A binder for this site on the small subunit of bacterial acetolactate synthase had to satisfy two kinds of surface at once. One was a helix face with small and hydrophobic side chains, and the other was a strand edge offering backbone hydrogen bonds. The starting 64-residue minibinder met them with its own first helix and first strand.

Target sequence: MRHIIAILLQNEAGALTRVAGLFSTRGYNIESLAVAPTDDPTVSRLTLVTKGSDQVIQQIVNQLNKLIDVVNVLDMTRGEHLERELVLLRLKLDPAHTDAVRGHVVRSGGRVLDPAADGFVVELTASEAEVNSFVAELGRRAELLEVVRSGALGISRSARPLRARPAPASA

Starting binder: GLSIAEKLEIVIEAFEKKGERIIILNLFRVSDNIWMLNLFVKYKDKDGKDRYKDVSIELKEDSQ

All structures and binding outcomes here came from computational prediction, and none was measured in an assay. Every replacement was made in the binder and judged against the parent, the best design up to that point.

## Design 1: the pairing strand

I23E/L27Y changed Ile23, which lay against target Pro37, and Leu27, whose backbone paired with target Leu33. In this variant, predicted recognition of the target was far poorer. No reliable pose emerged, and the parent was kept. A charge beside proline or a bulky ring at the strand junction could each have been responsible.

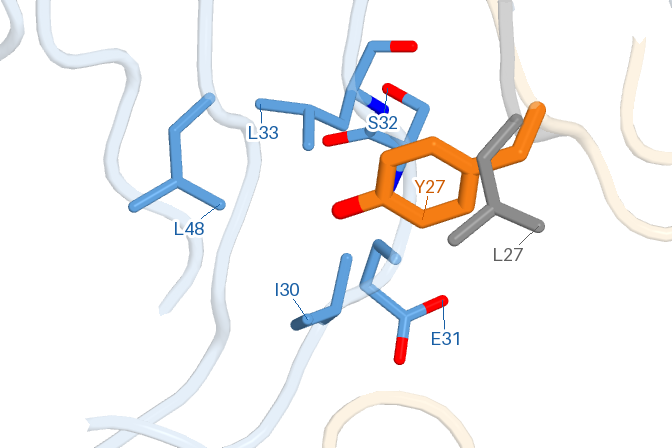
L27Y superposed on the parent's pose near target Ile30 to Leu33, with the old side chain gray, the new one orange and target residues blue. The close-ups each come from a single predicted structure, whose polar contacts are dashed; the description keeps to bonds found in a majority of the models.

## Design 2: larger side chains

L8F/I22L/L25H/N26F altered helix and strand. Leu8 had touched target Ala20, and Ile22 target Leu16. Leu25 had contacted target Leu33 and paired with Val35, while Asn26 hydrogen-bonded to the target's Ser150 backbone. The set was predicted to be strongly unfavorable for binding. The model could not place the binder with confidence. Putting polar histidine in a greasy contact and removing the asparagine amide were both plausible costs.

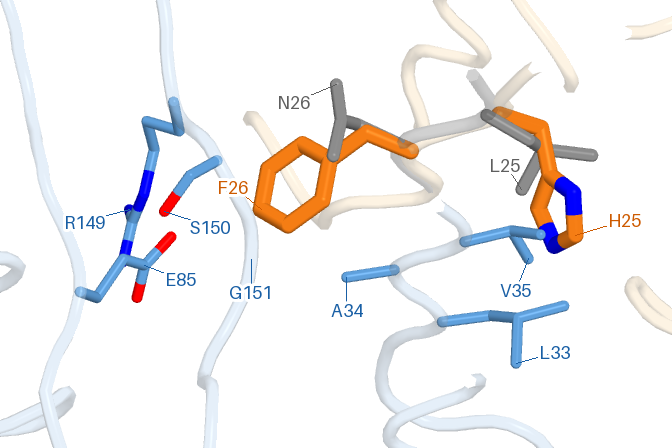
N26F and L25H superposed on the parent's pose near target Leu33, Val35 and Ser150.

## Design 3: positions 9 and 35

E9G/W35H removed Glu9, which spanned target Ala20, Gly21 and Ser24 and hydrogen-bonded to that serine, and Trp35, which bonded to the target's Glu31 backbone. The predicted effect on binding, relative to the parent, was a reduction. Gly9 only grazed Ala20, and His35 bonded to the target's Ile30 backbone instead. Glycine probably cost both surface coverage and helix stability, which small gains elsewhere did not repay.

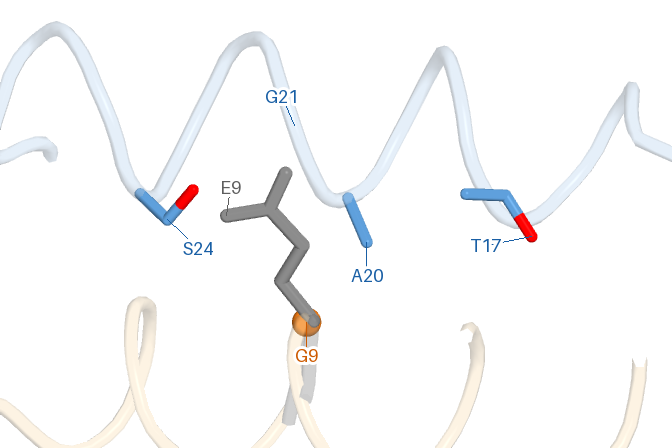
E9G beside target Thr17, Ala20, Gly21 and Ser24.

## Design 4: hydrophobic exchanges

I12L/W35F changed Ile12, which rested on target Leu16 and Thr17, and again Trp35, the donor to the target's Glu31 backbone. Introducing the pair was predicted to raise binding, and this design became the parent. Leu12 kept the same partners, Phe35 lay against Glu31 without the hydrogen bond, and binder Ala5 reached target Ser24. Leucine's greater helix propensity or the smaller ring's fit may have helped, but neither was tested alone.

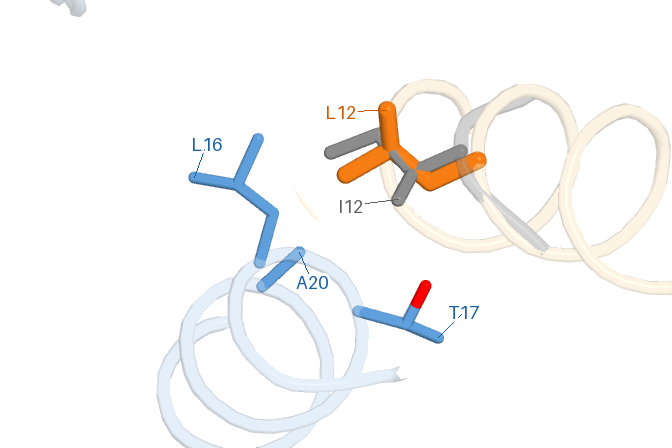
I12L beside target Leu16, Thr17 and Ala20.

## Design 5: two helix glutamates

E9S/E13Y replaced Glu9, over target Ala20, Gly21 and Ser24, and Glu13, against target Thr17. According to the structural model, binding was essentially unaffected, so the parent stayed. Ser9 touched only Ala20, and Tyr13 took over the Thr17 contact. Neither carboxylate seemed essential, although a gain at one position could have masked a loss at the other.

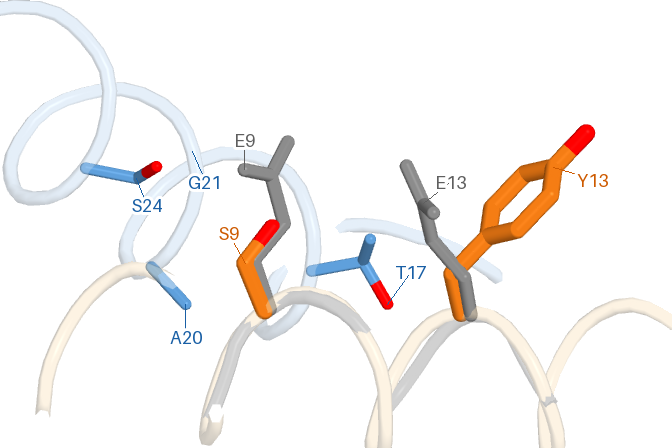
E9S and E13Y beside target Thr17, Ala20, Gly21 and Ser24.

## Design 6: both ends of the helix

A5N/E16D changed Ala5, which sat against target Phe23 and Ser24, and Glu16, which hydrogen-bonded to target Thr17 and the Gly14 backbone. Predicted recognition of the target was much poorer in this variant, and no dependable complex resulted. Aspartate may have been too short to make those bonds, and asparagine was an awkward neighbor for a phenyl ring. Both are also weaker helix formers than the residues they replaced.

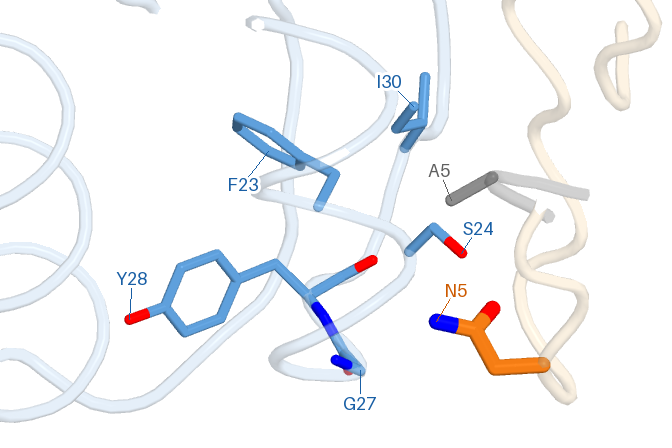
A5N superposed on the parent's pose near target Phe23, Ser24 and Ile30.

## Design 7: the helix face and Arg21

E9A/L12H/E13F/R21T changed Glu9, over target Ala20, Gly21 and Ser24; Leu12, on target Leu16 and Thr17; Glu13, also on Thr17; and Arg21, bonded to the target's Asn11 backbone. The combination was computed to be highly unfavorable for binding, leaving no credible pose. Since positions 9 and 13 had already tolerated change, suspicion fell on the polar imidazole beside Leu16 and on threonine's short reach.

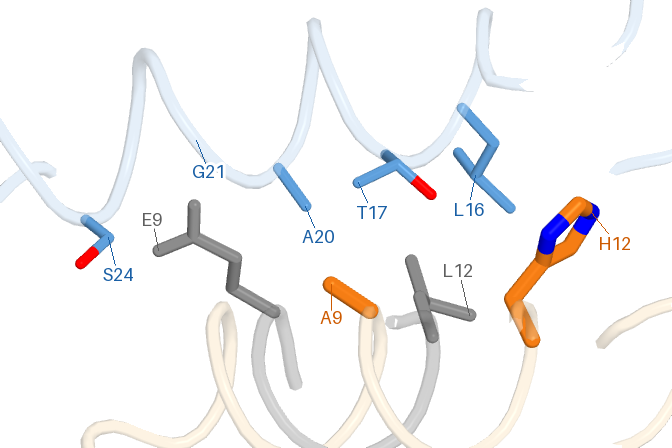
E9A and L12H with target Leu16, Thr17, Ala20, Gly21 and Ser24.

## Design 8: polar side chains

In A5S/R21Q/I24S/F35Y, the old residues had met target Phe23 and Ser24 (Ala5), the Asn11 backbone (Arg21), Ala36 (Ile24) and Glu31 (Phe35). The modelled effect was a reduction in binding. Ser5 and Ser24 of the binder retained their partners, but Gln21 made no lasting contact. Tyr35 bonded to the target's Ile30 backbone, as His35 had. The lost arginine bond and hydroxyls in nonpolar contacts were likely contributors.

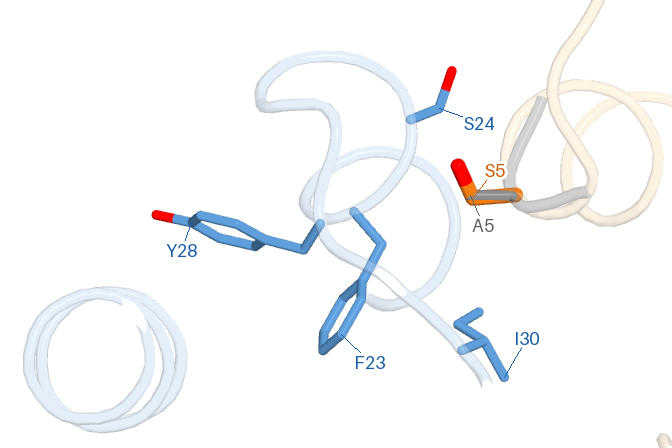
A5S beside target Phe23, Ser24, Tyr28 and Ile30.

## Design 9: glutamates and phenylalanines

E6Q/E9H/F15A/F28A changed Glu6, on target Ser24; Glu9, over target Ala20, Gly21 and Ser24; Phe15, which had no persistent target contact; and Phe28, against target Arg149. Introducing these replacements was expected to raise binding, and the design became the new parent.

Gln6 stayed on Ser24. His9 lacked the serine hydrogen bond but covered target Thr17, Ala20, Gly21 and Ser24. Ala28 only brushed its neighbors, while binder Ala5 traded Ser24 for target Ile30. A flat ring plausibly suited the shallow patch left by alanine and glycine, though the gain belonged to all four replacements together.

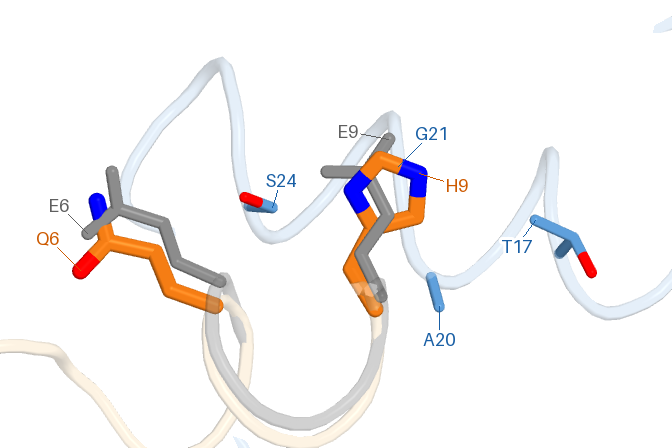
E9H and E6Q beside target Thr17, Ala20, Gly21 and Ser24.

## Design 10: charge and bulk

E16K/L27Y/A28M/F35W changed Glu16, now bonded to target Thr17; Leu27, paired with target Leu33; Ala28, loosely near target Ser32 and Arg149; and Phe35, on target Glu31. In the structural model, binding decreased sharply.

Lys16 lost the hydrogen bond and approached target Arg18, a likely source of repulsion. Tyr27 kept the pairing and pressed on target Ile30 and Leu33, Met28 contacted Ser32 and Arg149, and Trp35 made only glancing contact. Binder Ala5 left target Phe23 and Ile30, suggesting that the added bulk displaced the helix.

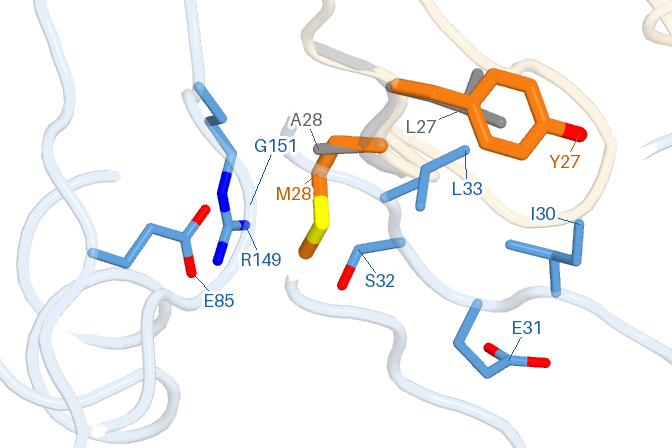
A28M and L27Y near target Ile30 to Leu33 and Arg149.

## Design 11: helix backbone and position 27

A5G/Q6L/E16P/L27Y replaced Ala5, on target Phe23 and Ile30; Gln6, on target Ser24; Glu16, bonded to target Thr17; and Leu27, paired with target Leu33. This variant was predicted to recognize the target far less well, and its placement was unresolved. Glycine and proline probably destabilized the helix. Tyr27 had now accompanied three large losses, though never as the sole replacement.

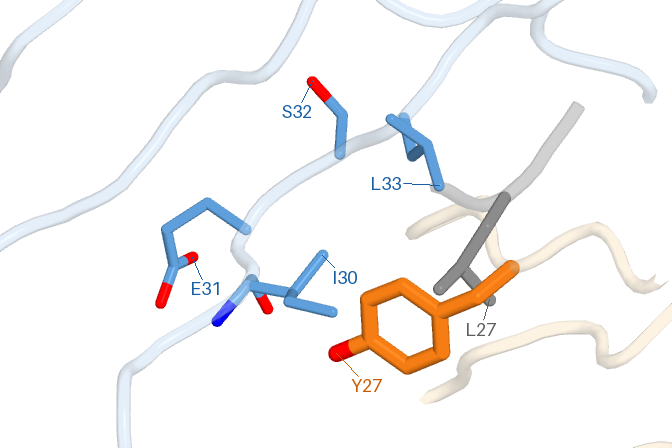
L27Y superposed on the parent's pose beside target Ile30, Glu31, Ser32 and Leu33.

## Design 12: positions 12 and 36

L12F/M36Q changed Leu12, on target Leu16 and Thr17, and Met36, which just reached target Val147. The pair was predicted to be neutral for binding, and the parent was retained. Phe12 kept both partners, gained a backbone hydrogen bond to Thr17 and reached target Ala20, which binder Leu8 gave up. Gln36 held no stable contact. The ring apparently fitted, but redistributed the packing more than it added to it.

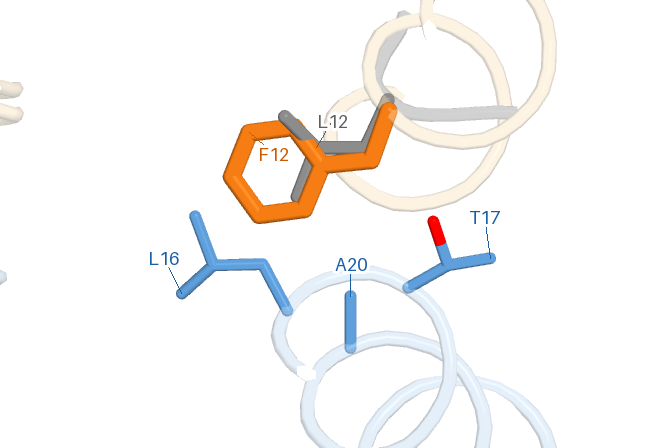
L12F beside target Leu16, Thr17 and Ala20.

## Design 13: positions 12 and 29

L12Y/R29K replaced Leu12, again on target Leu16 and Thr17, and Arg29, which formed a salt bridge with target Glu31. The computed effect on binding was a large reduction. Tyr12 kept both partners, whereas Lys29 lost the bridge and merely skimmed target Glu31 and Arg149. Arginine's reach and forked guanidinium may have mattered beyond its charge. Burying the tyrosine hydroxyl could also have been costly, since phenylalanine had been tolerated.

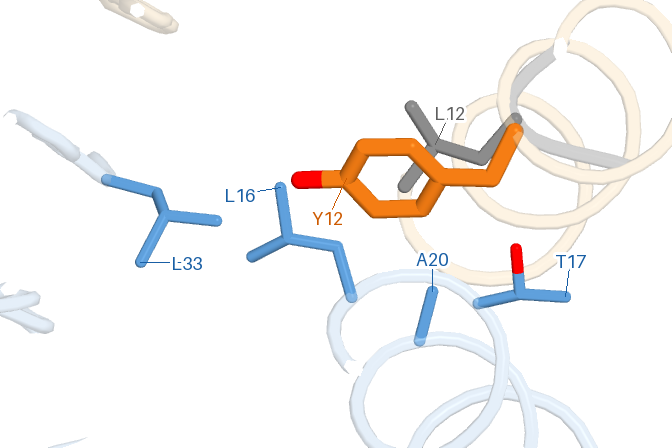
L12Y beside target Leu16, Thr17, Ala20 and Leu33.

## Design 14: around target Leu16

Q6E/L12Y/I22G/V30A changed Gln6, on target Ser24; Leu12 and Ile22, both on target Leu16; and Val30, against target Val147 and Arg149. Introducing them was predicted to lower binding severely, and no trustworthy pose remained. Truncating two branched strand residues probably removed hydrophobic cover and weakened the sheet, and Tyr12 may have added to the cost.

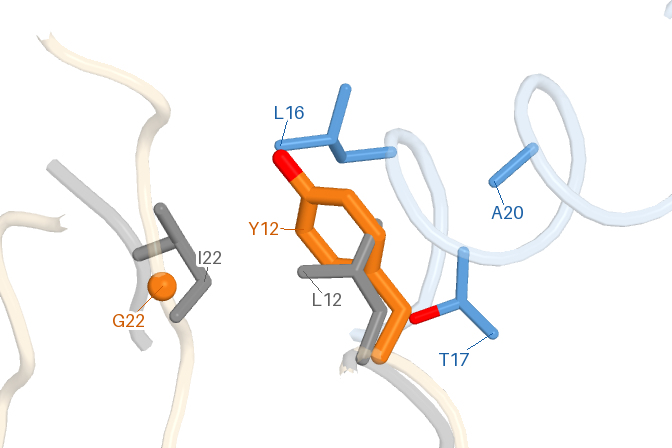
L12Y and I22G superposed on the parent's pose near target Leu16, Thr17 and Ala20.

## Design 15: aromatic rings

E16Y/I24Y/L25W/R29H replaced Glu16, bonded to target Thr17; Ile24, on target Ala36; Leu25, against target Leu33 and Val35; and Arg29, bridged to target Glu31. According to the model, binding fell steeply, with no well-defined complex. Large rings may have crowded the paired strands, while the residues making two polar links were removed at the same time.

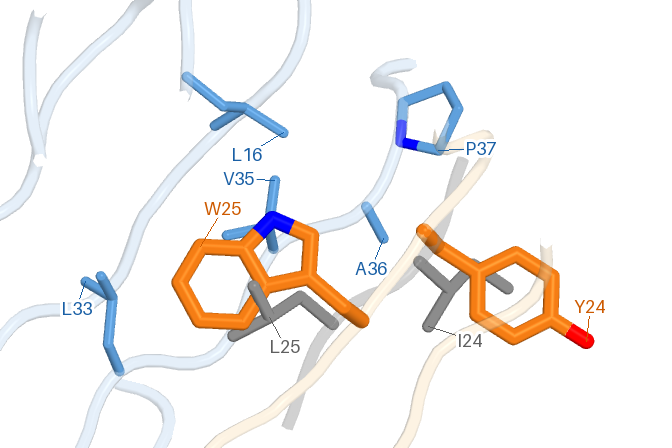
L25W and I24Y superposed on the parent's pose near target Leu33, Val35, Ala36 and Pro37.

## Design 16: branched side chains

I4Q/A5V/I24V/L25I changed Ile4, which grazed target Ile30; Ala5, on target Phe23 and Ile30; Ile24, on target Ala36; and Leu25, on target Leu33 and Val35. Predicted recognition was poorer in this variant. Gln4 bonded to the Ile30 backbone, Val5 added target Ser24 as Gln6 lost it, and Val24 stayed on Ala36. Ile25 kept its pairing with Val35 but traded Leu33 for target Leu16. These modest shifts did not clearly explain the loss.

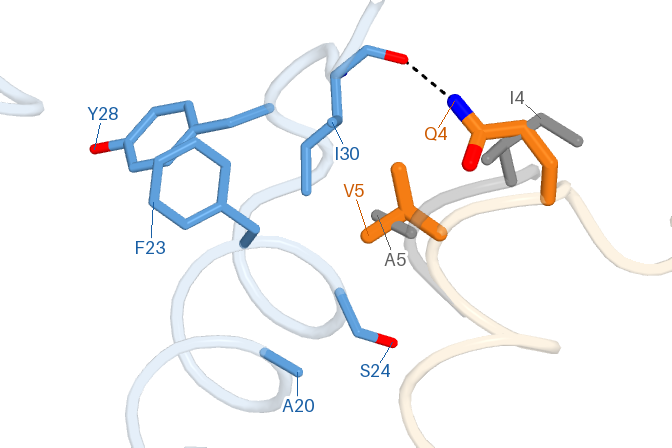
A5V and I4Q beside target Phe23, Ser24, Tyr28 and Ile30.

## What the target wanted

Design 9 was the best overall, carrying E6Q/E9H/I12L/F15A/F28A/W35F. It was predicted to bind better than the starting binder, with a confidently modelled interface.

Final binder: GLSIAQKLHIVLEAAEKKGERIIILNLARVSDNIFMLNLFVKYKDKDGKDRYKDVSIELKEDSQ

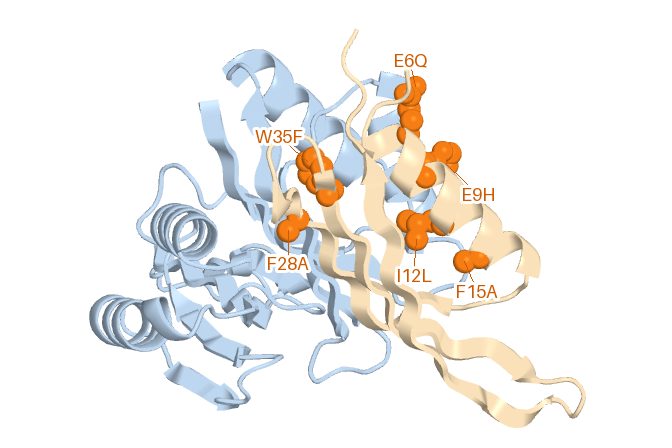
The final complex, with the target pale blue, the binder pale orange and side chains that differ from the start as orange spheres.

Because replacements always came in groups, the preferences at single positions remained inferences. On the binder's helix, the predictions favored small Ala5 against target Phe23 and Ile30, His9 across the shallow patch from Thr17 to Ser24, and a nonpolar residue at position 12 against Leu16, with leucine or phenylalanine serving. Glu16 supplied a hydrogen bond to target Thr17.

On the binder's strand, they favored aliphatic residues at positions 22 to 25, 27 and 30, with Leu25 and Leu27 pairing to target Val35 and Leu33. Arg21, Asn26 and Arg29 made polar links to target Asn11, Ser150 and Glu31, and Phe35 lay against that same glutamate.

The predictions argued against glycine or proline in the helix, polar rings at position 12, large rings at positions 24 to 27, a positive charge near target Arg18, and giving up either arginine.